Engineer: The target is the small subunit of nitrite reductase (NAD(P)H) from Gammaproteobacteria.

Target sequence: MWTKVCHREHLIPESGRAALVGQQQLALFYLPSIQEQVFAIGNWDPIGKAFVISRGIVGDIAGQLCVASPLYKQHFQLATGECIEQKDIQLPVWKTQWRGEELWIRMTPKPG

Starting minibinder: GALLNVTEKELAKLLKKKNYKLVKQQGIYLVMEKFDNGSDDPHYVVVKEAKTLDGAAEYYEEHIMQ

Co-folded model of the target and the binder:
Amino acid sequence: MWTKVCHREHLIPESGRAALVGQQQLALFYLPSIQEQVFAIGNWDPIGKAFVISRGIVGDIAGQLCVASPLYKQHFQLATGECIEQKDIQLPVWKTQWRGEELWIRMTPKPG
Amino acid sequence: GALLNVTEKELAKLLKKKNYKLVKQQGIYLVMEKFDNGSDDPHYVVVKEAKTLDGAAEYYEEHIMQ
């Protein structure tokens, strides 16, 4: 099920923005240089035990876009949520799309 | 001013009047902008994370109060 989350102007290019969507707290990463891609991943850092992923720094590791958590600097892949340093840890991810100037996210049955 | 020493309850009320929400999460104050998604359960986007209540109040004064 698709739902509207925010407008383009709510997002900061190349930086994270947190959002509350239903009961899920998401981190939204808007990368306009990559065809206006928005990555939506969980904002909870299970290693640092805090809602901080949206404050992380976006980077590239071996051709994979990642966010580094601000607490212990573990890297989570933006597309999959997988932690590079601890392969058994994965953040939830959601599909996104632009509909005009509105960002839409596909809610899934799995916990976020 | 009055906002320099605002209480959490007072700031939350001011923000609510402008369709924002104040949430304290793990010692951080979140200023959240309400987004009408066409449902009974609105979504919010966090527009400011402040380490102090005064920081959240400053954001309100500079970006919201008008």

Analyst: The structures and binding effects here are computed, so experiments might show something different.

Engineer: What do the binder swaps Asp36Asn and Asp41Asn do?

Analyst: They are predicted to destabilize the complex, so the start remains the parent sequence. These loop aspartates only graze target Lys4 and Gly22, respectively, yet with their charges removed the binder has no reliable placement. Such light contacts don't explain the loss.

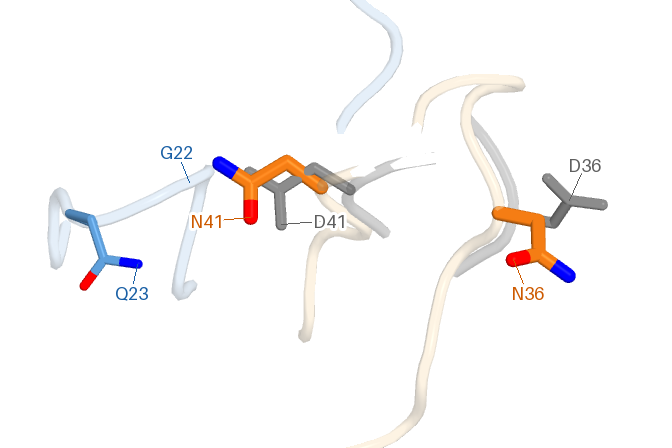
Asp36Asn and Asp41Asn, with old side chains gray, new ones orange, and target Gly22 and Gln23 blue. Here and below, any dashes link polar atoms that lie close in one sampled model; the text follows the consensus of the predictions, so the two can differ.

Engineer: What about Gln26Asp with His43Asn?

Analyst: This pair is predicted to stabilize the complex greatly, and the design becomes the parent sequence. In its loop, Asp26 keeps glutamine's contact with target Ala50 and hydrogen bond to the Phe51 backbone, but drops the bond to Lys49. On the binder's third strand, Asn43 still engages target Val21 and the Lys4 backbone, and hydrogen-bonds to Thr3 where histidine only packed. That polar match may help, though either swap could be responsible.

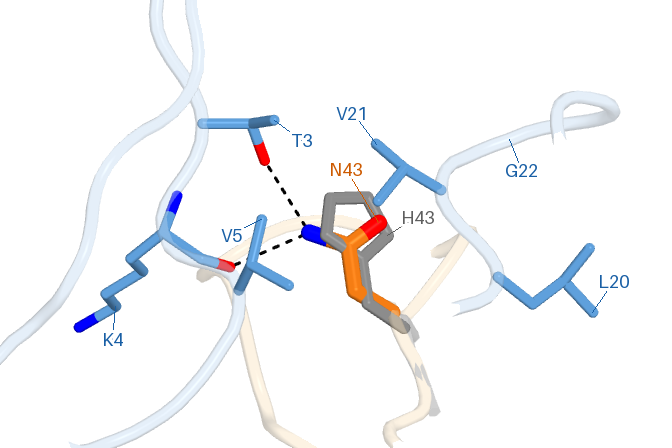
His43Asn beside target Thr3, Lys4 and Val21.

Engineer: And Gln25Lys with Asn43Ser?

Analyst: Strong destabilization is predicted. Binder Gln25, on the first strand, hydrogen-bonds to the target's own Gln25 and rests against Phe51. The new design has no dependable pose, so I can't separate losing that amide from shortening Asn43.

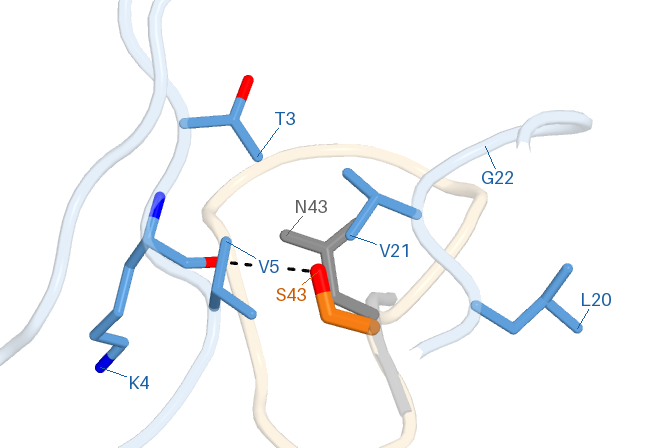
Asn43Ser near target Thr3, Lys4 and Val21.

Engineer: How does Asn43Tyr fare alone?

Analyst: It is predicted to destabilize the complex severely, leaving the binding arrangement uncertain. A bulky phenol ring probably fits poorly where asparagine hydrogen-bonds to target Thr3 and the Lys4 backbone.

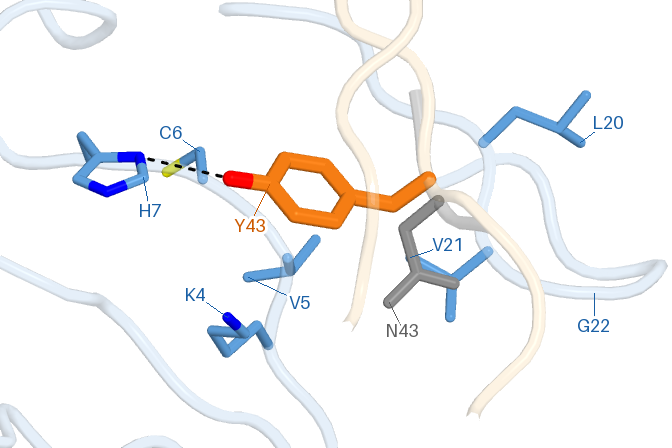
Asn43Tyr with target Lys4, Val5 and Val21.

Engineer: Suppose Asn43Ser comes with Glu49Arg.

Analyst: The predicted complex is less stable. Ser43 keeps the bond to the target's Lys4 backbone and touches Val5, but loses Thr3 and Val21. Farther along the third strand, Glu49's salt bridge to target Arg55 gives way to neighboring positive charges. Both changes plausibly cost something, despite new packing between binder Asn37 and target Lys4.

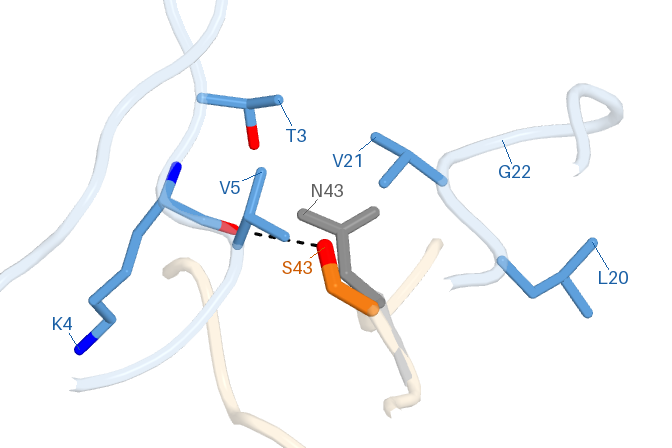
Asn43Ser among target Thr3, Lys4, Val5 and Val21.

Engineer: What happens with Asp26Phe?

Analyst: That swap is predicted to destabilize the complex. The ring lies against target Trp44 and Phe51, giving up aspartate's Ala50 contact and hydrogen bond to the Phe51 backbone. Aromatic packing seems a poor substitute for a small polar group here.

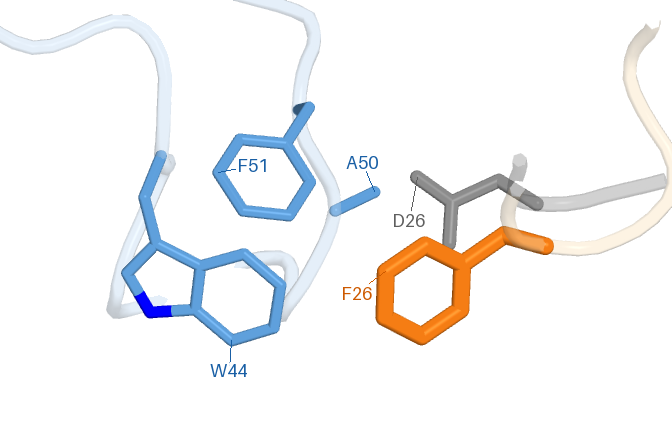
Asp26Phe beside target Trp44, Ala50 and Phe51.

Engineer: And Asn37Ile?

Analyst: Predicted stability is about the same, so the parent sequence stays. This loop position loses its hydrogen bond to target Thr3, and isoleucine finds no lasting partner. Binder Asn43 gains a bond to the target's Gly22 backbone, which may compensate.

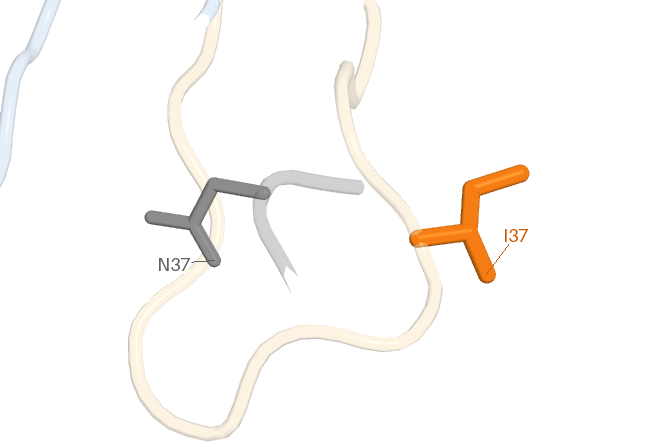
Asn37Ile, with the old binder overlaid on the new pose and no target residue near enough to draw.

Engineer: What about Tyr44Ile plus Val46Tyr?

Analyst: Together they are predicted to destabilize the complex sharply. In the parent sequence, these third-strand residues pair backbone to backbone with target Leu20 and Ala18, respectively, and pack against them. No trustworthy pose emerges afterward. The altered side-chain shapes may disrupt that pairing, but neither swap is isolated.

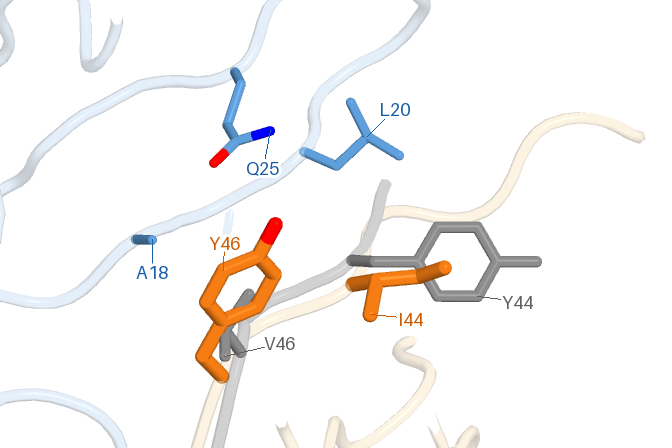
Tyr44Ile and Val46Tyr with target Ala18, Leu20 and Gln25.

Engineer: How about Phe35Gln with Tyr44Lys?

Analyst: This design is predicted to destabilize the complex. On the second strand, Gln35 retains phenylalanine's contacts with target Val5 and Cys6, but not His7 and His10. Lys44 keeps the backbone bond to target Leu20 without the packing, while binder Val45 and Val46 lose contacts with target Arg17. Reduced nonpolar burial is a plausible cause.

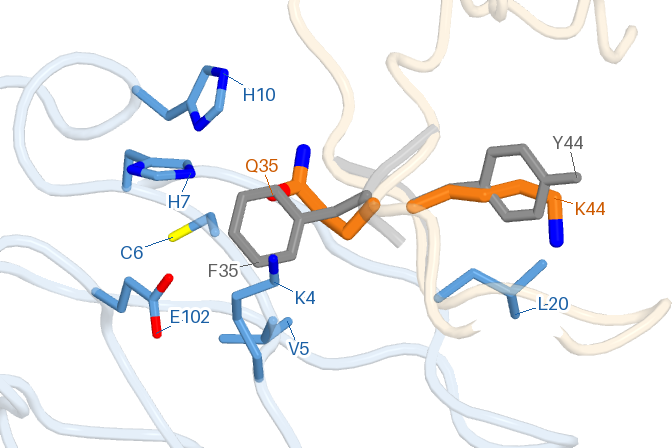
Phe35Gln and Tyr44Lys near target Val5, Cys6, His7, His10 and Leu20.

Engineer: What does Val45Ser do?

Analyst: A large loss of stability is predicted. Valine, on the third strand, nestles against target Cys6, His10 and Arg17, whereas the serine design cannot be placed reliably. This spot probably needs nonpolar bulk that a small hydroxyl side chain lacks.

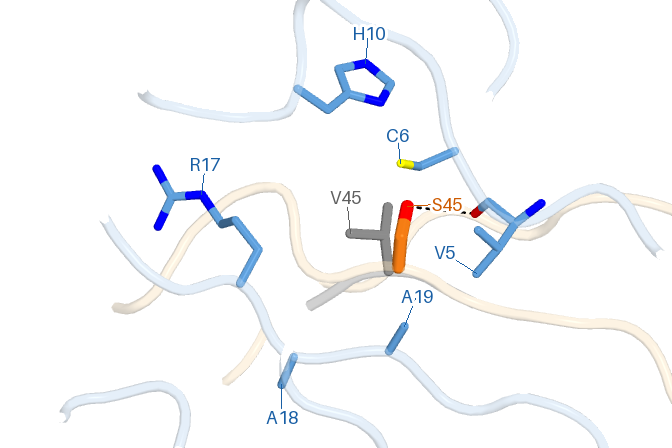
Val45Ser among target Cys6, His10 and Arg17.

Engineer: And Phe35Ile?

Analyst: It is predicted to stabilize the complex substantially and joins the parent sequence. Isoleucine keeps target Val5 and Cys6, releases His7 and His10, and picks up Lys4. The backbone of binder Asp36 also gains a hydrogen bond to that lysine. A compact, branched hydrophobe may let this stretch settle more snugly against the target strand.

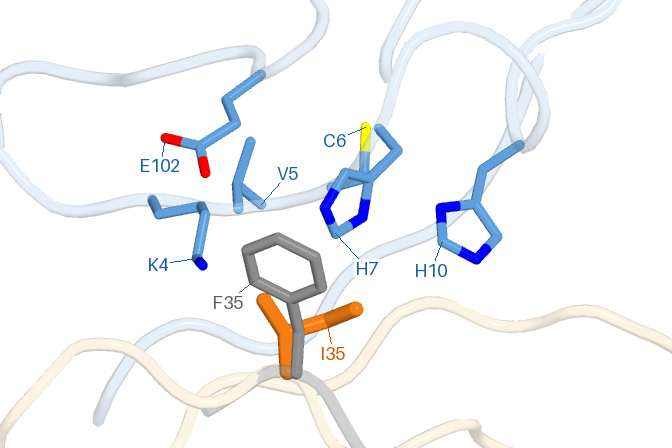
Phe35Ile beside target Lys4, Val5, Cys6, His7 and His10.

Engineer: What follows from Asp26Leu and Glu49Ser?

Analyst: They are predicted to destabilize the complex. Leu26 loses the bond to the target's Phe51 backbone and only brushes Ala50 and Val52. Ser49 loses the salt bridge to target Arg55 and finds no steady replacement. Either missing polar interaction could matter.

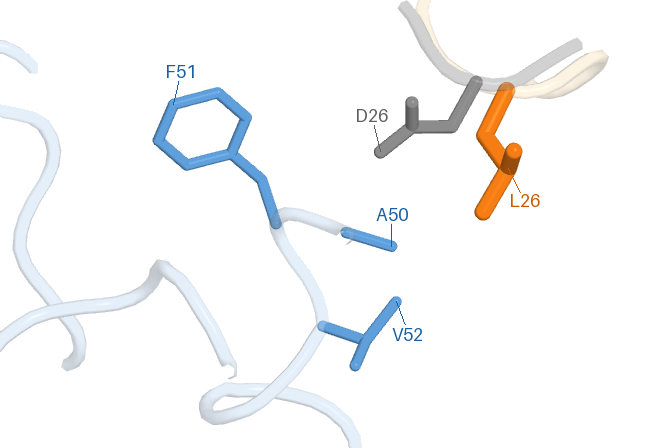
Asp26Leu near target Ala50, Phe51 and Val52.

Engineer: And Asn37His with Val46Ala?

Analyst: The prediction is essentially unchanged, and neither swap is kept. Ala46 preserves valine's backbone bond and packing with target Ala18, suggesting a small side chain suffices. His37 loses the bond to target Thr3, and binder Asp36 its bond to Lys4. New contacts may offset this: binder Asp26 and Ile28 reach target Arg55, and binder Met32 meets target Ala19.

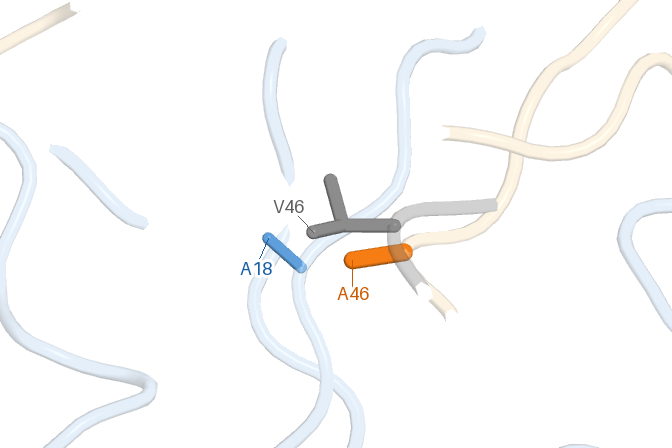
Val46Ala beside target Ala18.

Engineer: How do Glu33His and Val45Asn fare?

Analyst: Heavy destabilization of the complex is predicted. Second-strand Glu33 hydrogen-bonds to target His10, which His33 hardly reaches. Asn45 still meets target Cys6 and His10, but binder Asp26, Ile35 and Glu49 all lose packing contacts. Polarity at position 45 may be the trouble, as with serine, though the swaps aren't separated here.

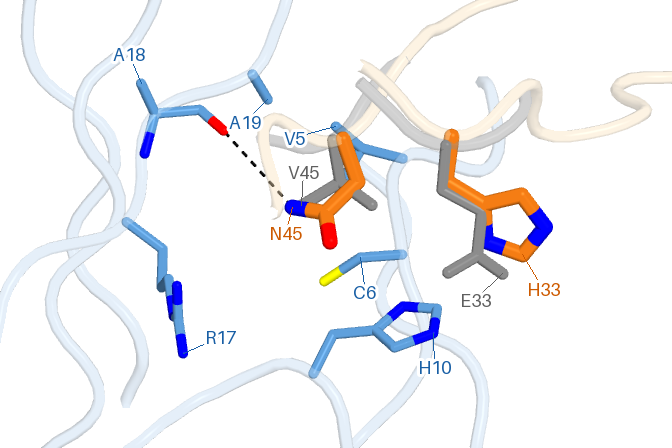
Glu33His and Val45Asn near target Cys6, His10 and Arg17.

Engineer: What about Gln25Asn with Glu33Lys?

Analyst: These are predicted to stabilize the complex, and both enter the parent sequence. The shorter Asn25 keeps the bond to target Gln25 and the Phe51 packing, while Lys33 gives up the His10 hydrogen bond. Binder Asp26 trades its bond to the Phe51 backbone for contact with target Val52 and a salt bridge to Arg55, against which binder Glu49 stops packing. Binder Met32 also gains target Ala18. The benefit may come from this rearrangement, which I can't assign to either swap.

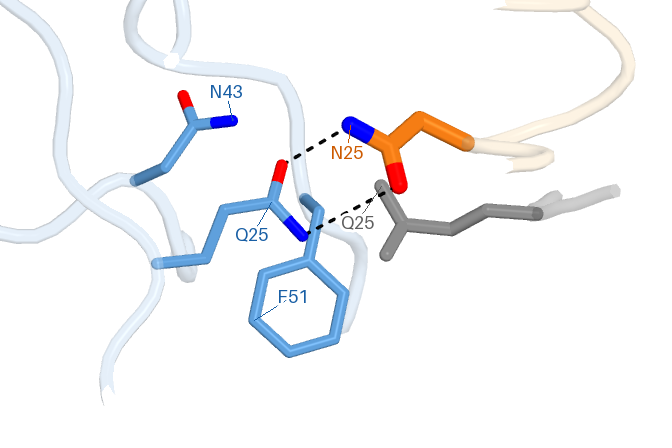
Binder Gln25Asn with the target's Gln25, Asn43 and Phe51.

Engineer: And Tyr44Leu?

Analyst: It is predicted to destabilize the complex greatly. Leucine keeps both the backbone bond and packing with target Leu20, so local contacts don't explain it. Elsewhere, binder Val45 and Val47 gain target Ala19 and His10, but binder Asn25 loses target Gln25 and Phe51, and Asp26 loses target Ala50. Tyrosine may help orient the whole binder.

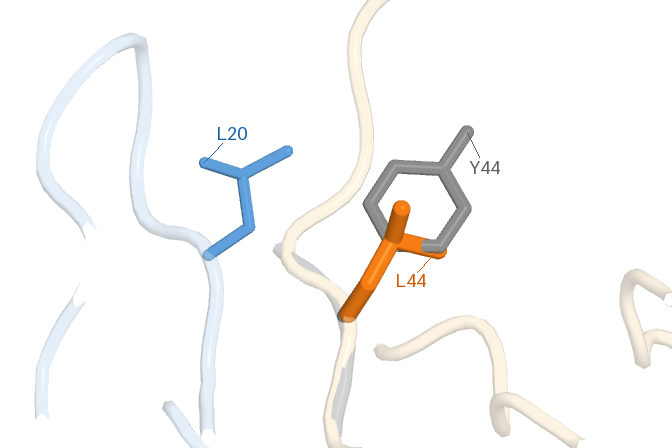
Tyr44Leu beside target Leu20.

Engineer: Which design ranks highest overall?

Analyst: The one carrying Gln25Asn, Gln26Asp, Glu33Lys, Phe35Ile and His43Asn. Its complex is predicted to be far more stable than the starting one, with a confidently modelled interface.

Its sequence: GALLNVTEKELAKLLKKKNYKLVKNDGIYLVMKKIDNGSDDPNYVVVKEAKTLDGAAEYYEEHIMQ

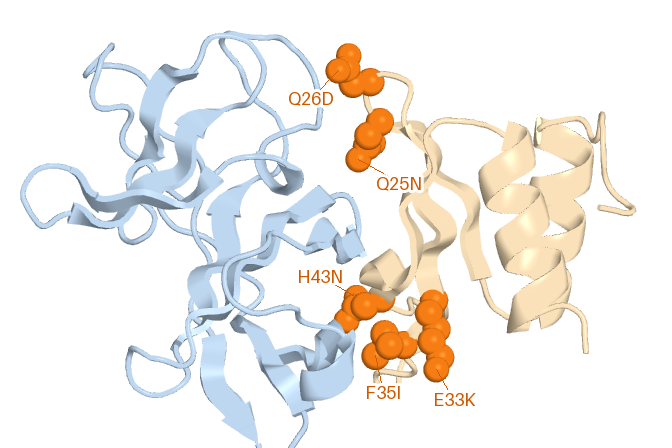
The whole final complex, with the target pale blue, the binder pale orange, and side chains that differ from the start as orange spheres.

Engineer: What does this target want from a binder?

Analyst: The predictions favor a binder strand whose positions 44 and 46 pair with the backbone of target Leu20 and Ala18. They prefer tyrosine at 44, nonpolar valine at 45 and a small residue at 46, with isoleucine at 35 against target Lys4, Val5 and Cys6.

Around that core they favor short polar side chains: asparagine at 43 for target Thr3 and Lys4, an amide at 25 for target Gln25, and aspartate at 26 near target Arg55. Binder position 37 appears tolerant, and 33 can do without its hydrogen bond.

They disfavor tyrosine at 43, polar residues at 45, hydrophobic ones at 26 and replacing Tyr44. Removing the binder's acids at 36, 41 or 49 also looks unfavorable, though that evidence comes only from paired swaps.